Designing a nanobody against a DUF7660 domain-containing protein

The target is a DUF7660 domain-containing protein from Flavobacteriaceae, possibly just one domain of it. The site is mostly helical, with a few loop residues, and includes both acidic side chains and tyrosines. Every structure and outcome here is a computational prediction, and none comes from an experiment.

Target sequence: MINIHSRKEFINFLEGLLKEYPENWENHKMEDFLEAMIRYSDAVQQYYKNTDQGINADEAQWKVFADIIKGASMYE

Starting nanobody: DVQLVESGGGLVQAGGSLRLSCAASGFTFSYSIMYWGRQAPGKGREWVSDIKGLTRKKYYASSVKGRFTISRDNAKNTLYLQMNNLKPEDTALYYCVKKGLIGLPGFTDVWGQGTQVTVSS

The two are predicted to dock like this:
Amino acid sequence: MINIHSRKEFINFLEGLLKEYPENWENHKMEDFLEAMIRYSDAVQQYYKNTDQGINADEAQWKVFADIIKGASMYE
Amino acid sequence: DVQLVESGGGLVQAGGSLRLSCAASGFTFSYSIMYWGRQAPGKGREWVSDIKGLTRKKYYASSVKGRFTISRDNAKNTLYLQMNNLKPEDTALYYCVKKGLIGLPGFTDVWGQGTQVTVSS
């Protein structure tokens, strides 16, 4: 569970994600990454419901962006 | 609820062709990675081919490349597998599968009931 509430925490998250590249990233091409972002964006609200997080993914927030980016970069 | 219903299997002589279909419902089909798996008698499940949702990029197991073609019709929520030059070793129960989202609990792969393909020599 990623606990990101600020722009600074989001920057730190991206730095950590970059350190996982390329060995732990699944999507290496921009087209594949963007397509994966669509899939994770579509699923993320149900994920929060399934895990009882009380998060409304229709409201822009750092945690939602981070969760989508992590899914799309490291997983498929 | 996710539903995946395969059809088009049957008995065919070696060298023949079959076209499998999978009717999908209960999810946003066009966003999902879909794949075909198969299970031969006495063996584990084997990945055969997958296709991405919007880009429709296609990937094949080496054993079927050049003979099988995966495709999808996003307007009809239907996945296809065209199987040409069939061999006895292609005999298996063929499954339509909605690929899950790794890293999200509760989003594991969803498998259909399967359609039998039997290739006689």

At the start, the binder's CDR1 lies against target Ile38, Arg39, Asp42 and Glu76. CDR2 meets target Glu31, Asp32 and Glu35, while CDR3 covers the region around target Tyr40, Ala43, Tyr47 and Tyr75. Each mutant is one swap in the binder, compared with the running best.

1. K52H is predicted to be neutral, so Lys52 stays. This CDR2 lysine forms a salt bridge with target Asp32 and rests against target Glu35. Histidine trades the bridge for a hydrogen bond to Glu35, while binder Gly53 loses its backbone bond to that residue. The changes may roughly cancel.

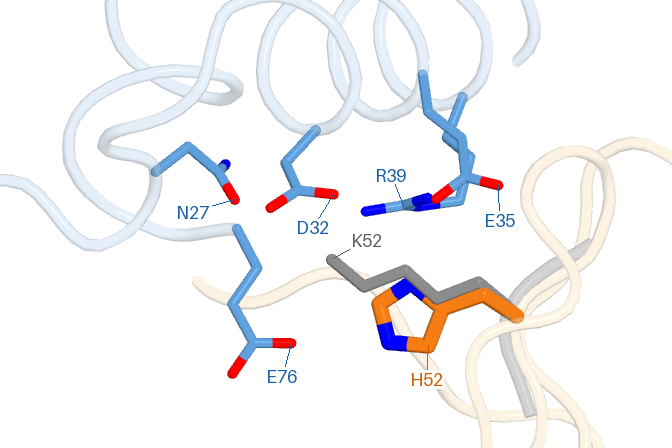
K52H, with the old side chain in gray, the new one in orange, and target Asn27, Asp32, Glu35, Arg39 and Glu76 in blue. The close-ups each come from a single predicted structure, whose polar contacts are dashed; a bond that most other predictions lack is treated as absent in the text.

2. With I33D, predicted affinity falls. Ile33 in CDR1 sits against target Arg39 and Glu76, but the aspartate cannot be placed reliably, so there are no new contacts to explain the result. Losing a nonpolar contact and adding an acid near Glu76 are plausible costs.

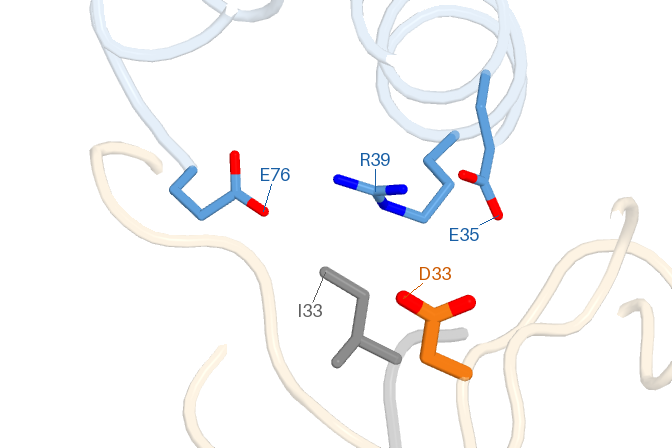
I33D beside target Glu35, Arg39 and Glu76.

3. S32Y is predicted to be beneficial and becomes the running best. The small CDR1 serine only grazes target Arg39. Tyrosine reaches across to lie against target Arg39 and Asp42, and it hydrogen-bonds to the latter. A broad ring with a polar tip seems to suit this spot, even though binder Lys52 slips off target Glu35.

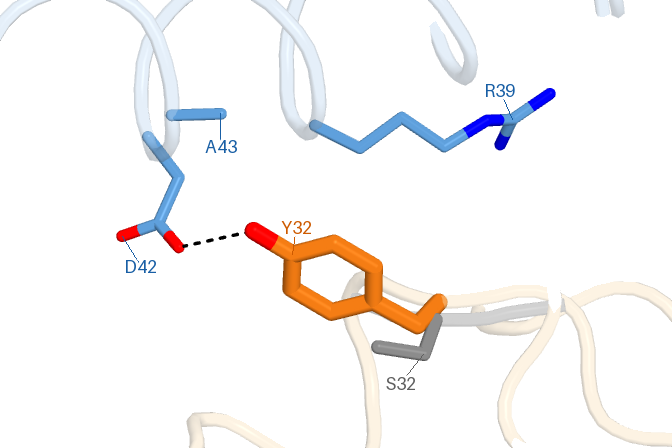
S32Y with target Arg39, Asp42 and Ala43.

4. The calculation favors I102P, which is carried forward. Both residues touch target Tyr75 from CDR3. The backbone hydrogen bond to target Tyr40, however, moves from binder position 102 to Gly103, and binder Leu104 gains contact with target Ala43. Proline has no backbone NH and restricts the chain, so it may hold the loop in a better-fitting shape.

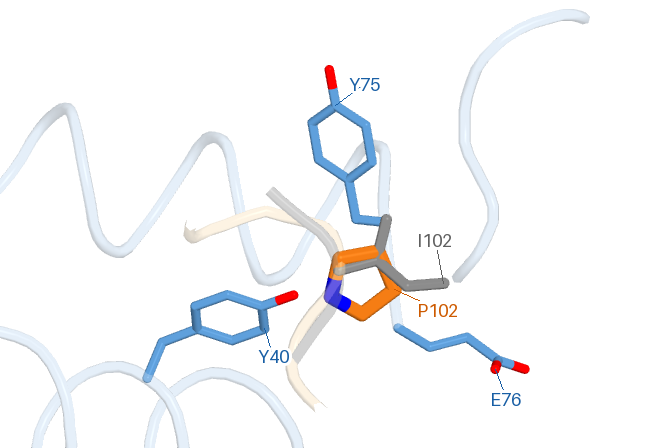
I102P near target Tyr40, Tyr75 and Glu76.

5. L104N is predicted to be harmful. Leu104 in CDR3 nestles among target Tyr40, Ala43 and Tyr47. Asparagine keeps the tyrosines but loses Ala43, and the Tyr40 hydrogen bond shifts from binder Gly103 to Pro102. A polar amide probably suits this greasy patch less well, and new contacts from binder Pro105 to target Asn50 and Thr51 do not compensate.

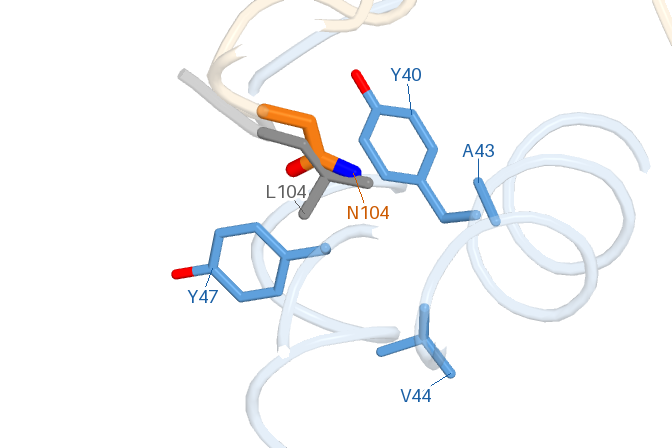
L104N among target Tyr40, Ala43, Val44 and Tyr47.

6. Predicted affinity falls sharply with G103K. Lysine reaches target Tyr75, but the glycine's backbone bond to target Tyr40 disappears. Binder Leu104 also leaves target Ala43, while binder Pro105 picks up target Asn50 and Thr51. This suggests that CDR3 must rearrange to accommodate a side chain where glycine has none.

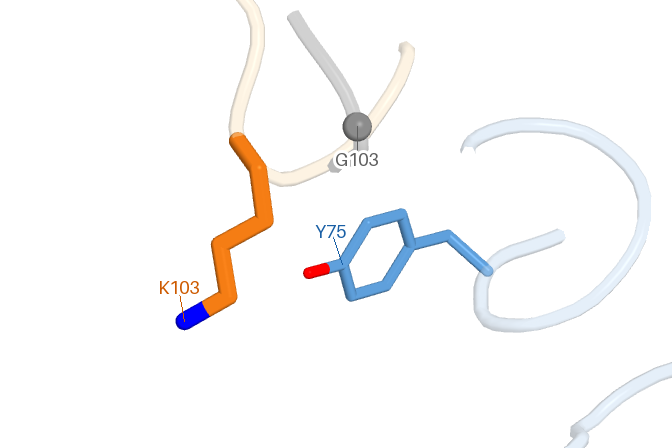
G103K and target Tyr75, with the old binder overlaid on the new pose.

7. Y32D is disfavored by the calculation. The binder's new aspartate only brushes target Arg39, giving up the tyrosine's packing and its hydrogen bond to target Asp42. In CDR2, Gly53 loses its bond to target Glu35, though Leu54 gains contact with target Ile38. Like serine, aspartate is probably too short here, and Asp42 may also repel it.

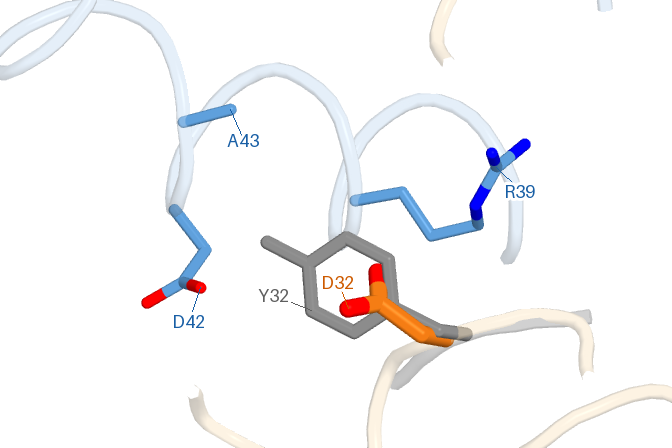
Y32D beside target Arg39, Asp42 and Ala43.

8. P105L is predicted to be deleterious. Pro105 in CDR3 rests on target Tyr47, whereas leucine meets target Thr51 instead. Binder Leu104 loses target Ala43, and the bond to target Tyr40 passes from binder Gly103 to Pro102. Proline often sits well on aromatic rings, and here it may support the loop's shape too.

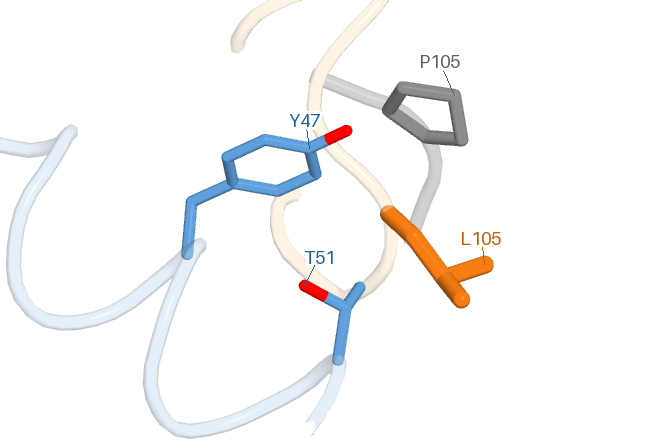
P105L with target Tyr47 and Thr51.

9. K52R leaves predicted affinity about level, and the running best is unchanged. Arginine forms a salt bridge with target Glu76 in place of lysine's bridge with target Asp32, and binder Gly53 loses its bond to target Glu35. Exchanging one acidic partner for another apparently brings no net gain.

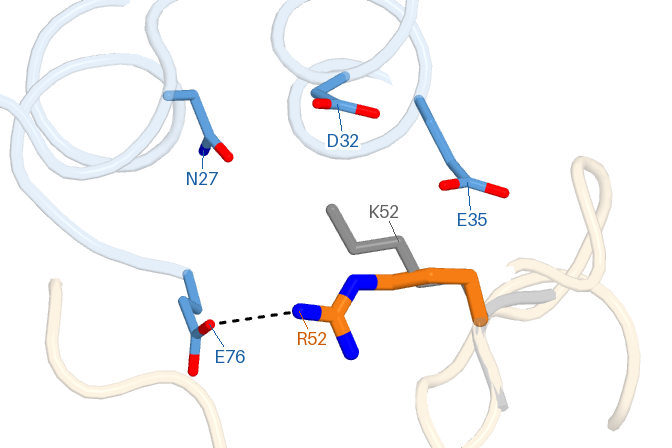
K52R amid target Asn27, Asp32, Glu35 and Glu76.

10. The calculation disfavors P102K. Lysine still touches target Tyr75, but it takes the backbone bond to target Tyr40 away from binder Gly103, and binder Leu104 loses target Ala43. This is the pattern seen with isoleucine, which points to proline's backbone geometry as the useful feature.

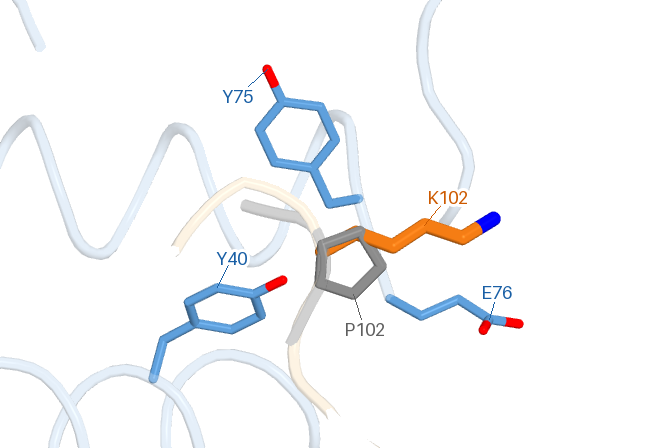
P102K near target Tyr40, Tyr75 and Glu76.

11. L101I is predicted to be strongly deleterious. Leu101 in CDR3 contacts both target Arg39 and Tyr40, while isoleucine keeps only Tyr40. Binder Gly103 and Leu104 lose their respective contacts with target Tyr40 and Ala43. New backbone bonds from binder Tyr31, Pro102 and Pro105 do not offset the losses. The two side chains are isomers, so branching closer to the backbone is the likely problem.

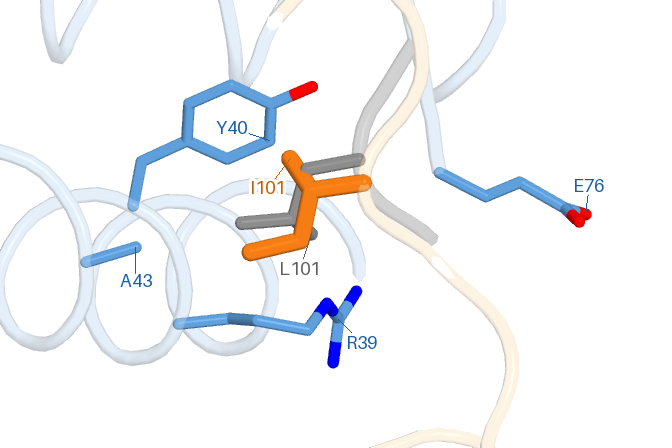
L101I with target Arg39, Tyr40, Ala43 and Glu76.

12. Predicted affinity rises with Y59K, making this mutant the running best. Tyr59 in CDR2 has no consistent contact with the target, but lysine forms a salt bridge with target Glu76. Its long, positively charged side chain seems to add an interaction without disturbing the others.

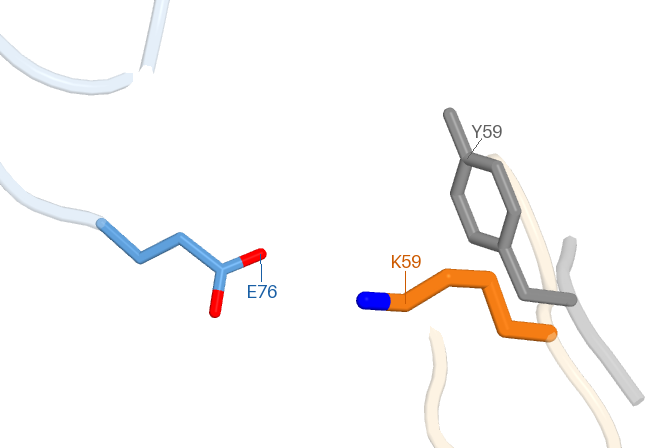
Y59K and target Glu76.

13. G53Y is heavily disfavored by the calculation. Tyrosine keeps the glycine's backbone bond to target Glu35, but packing against that glutamate passes from binder Thr55 to Leu54. Binder Lys57 also ends up near target Lys29. The bulky ring may distort CDR2 and so bring these like charges together.

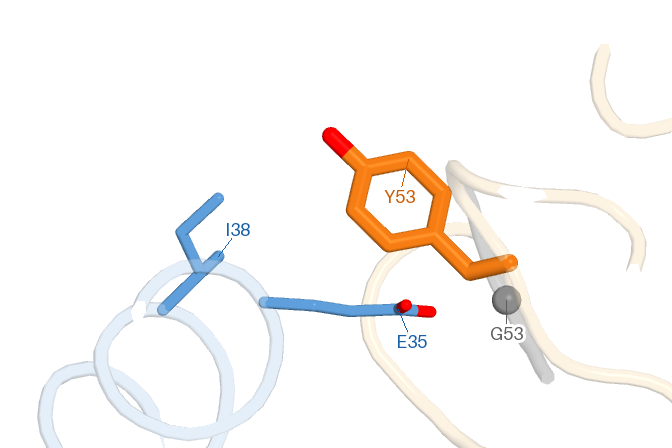
G53Y beside target Glu35 and Ile38.

14. I33Y is predicted to be very harmful. Tyrosine retains the isoleucine's contact with target Arg39 and adds packing and a hydrogen bond to target Glu35. However, binder Lys52 loses contact with Glu35, and binder Lys59 loses its salt bridge to target Glu76. The larger residue probably gains its contacts by crowding its neighbors.

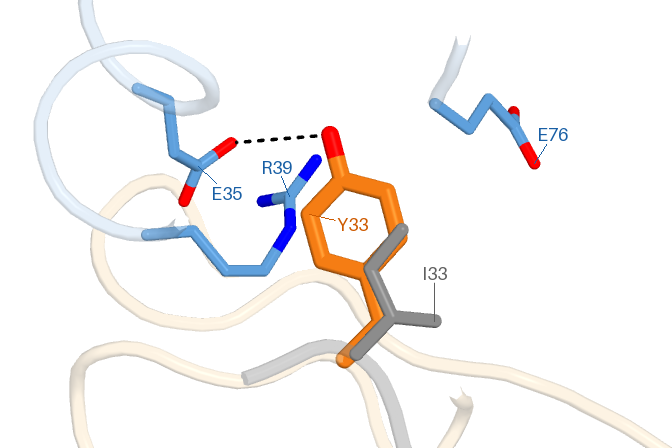
I33Y among target Glu35, Arg39 and Glu76.

15. T28H is predicted to be harmless but no help, and it is not kept. Thr28 in CDR1 scarcely reaches target Asp42, whereas histidine lies against it and forms a hydrogen bond. The contacts do not explain why this brings no gain.

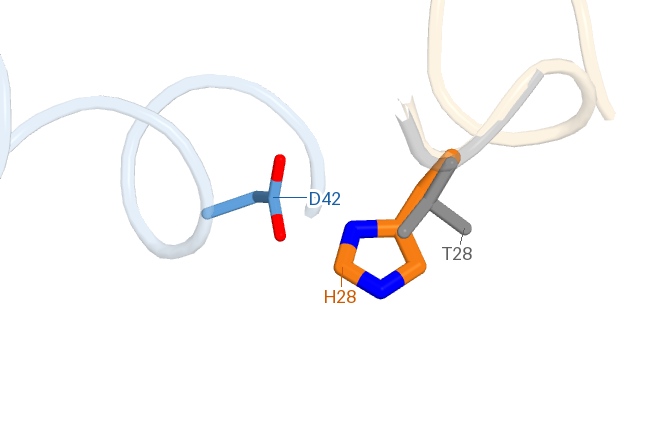
T28H next to target Asp42.

16. With P102A, predicted affinity falls. Alanine keeps the contact with target Tyr75, but the bond to target Tyr40 returns from binder Gly103 to position 102, and binder Leu104 loses target Ala43 and Val44. Small, branched and charged residues all trail proline here, again suggesting that its ring shapes the loop.

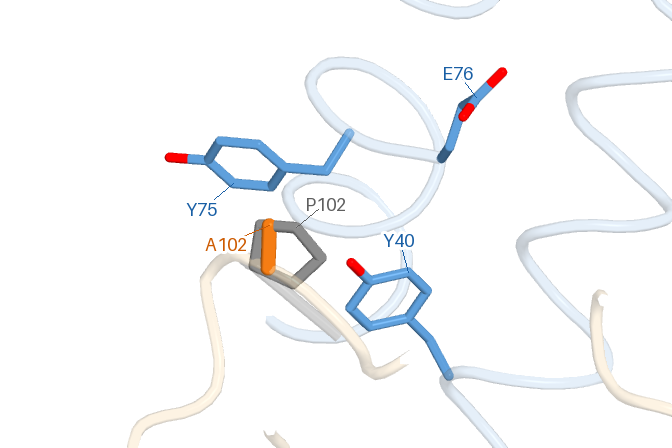
P102A with target Tyr40, Tyr75 and Glu76.

The best design overall carries S32Y, I102P and Y59K. Its predicted affinity is far above that of the start, and its interface is modelled with moderate confidence.

Final nanobody: DVQLVESGGGLVQAGGSLRLSCAASGFTFSYYIMYWGRQAPGKGREWVSDIKGLTRKKKYASSVKGRFTISRDNAKNTLYLQMNNLKPEDTALYYCVKKGLPGLPGFTDVWGQGTQVTVSS

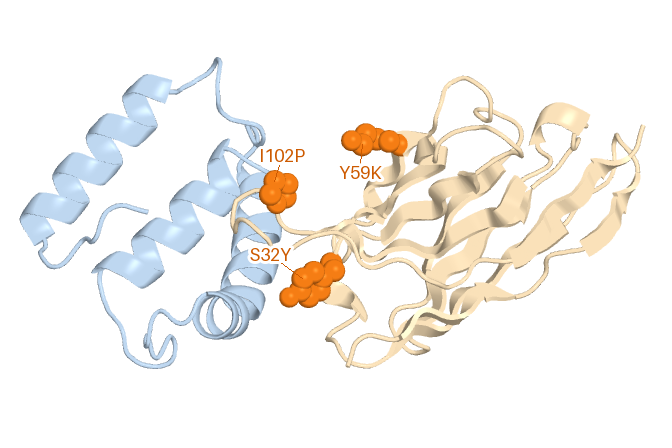
The whole final complex, with the target in pale blue, the binder in pale orange, and the S32Y, Y59K and I102P side chains as orange spheres.

For the patch around target Tyr40, Ala43, Val44 and Tyr47, the predictions favor a nonpolar, precisely shaped CDR3. That means leucine at binder positions 101 and 104, proline at 102 and 105, and glycine at 103, whose backbone bonds to Tyr40. Binder Phe107 also covers this patch, though no swap tests it. In CDR1, they favor a tyrosine at 32 that spans target Arg39 and Asp42, and a medium-sized nonpolar residue, isoleucine, at 33.

Facing the target's acids, the favored design carries positive charge. Binder Lys59 pairs with target Glu76, as does the untested Lys99, and binder Lys57, also untested, pairs with target Glu31 and Asp32. Binder position 52 accepts lysine, arginine or histidine, while the backbone of binder residues 53 to 55 holds target Glu35.

The predictions argue most strongly against large side chains at binder Gly53 and Gly103, tyrosine at 33 and isoleucine at 101. They also disfavor aspartate at 32 or 33, a polar amide at 104, and replacing either CDR3 proline. An extra hydrogen bond is not enough reason to keep a swap, so check what the neighboring residues lose.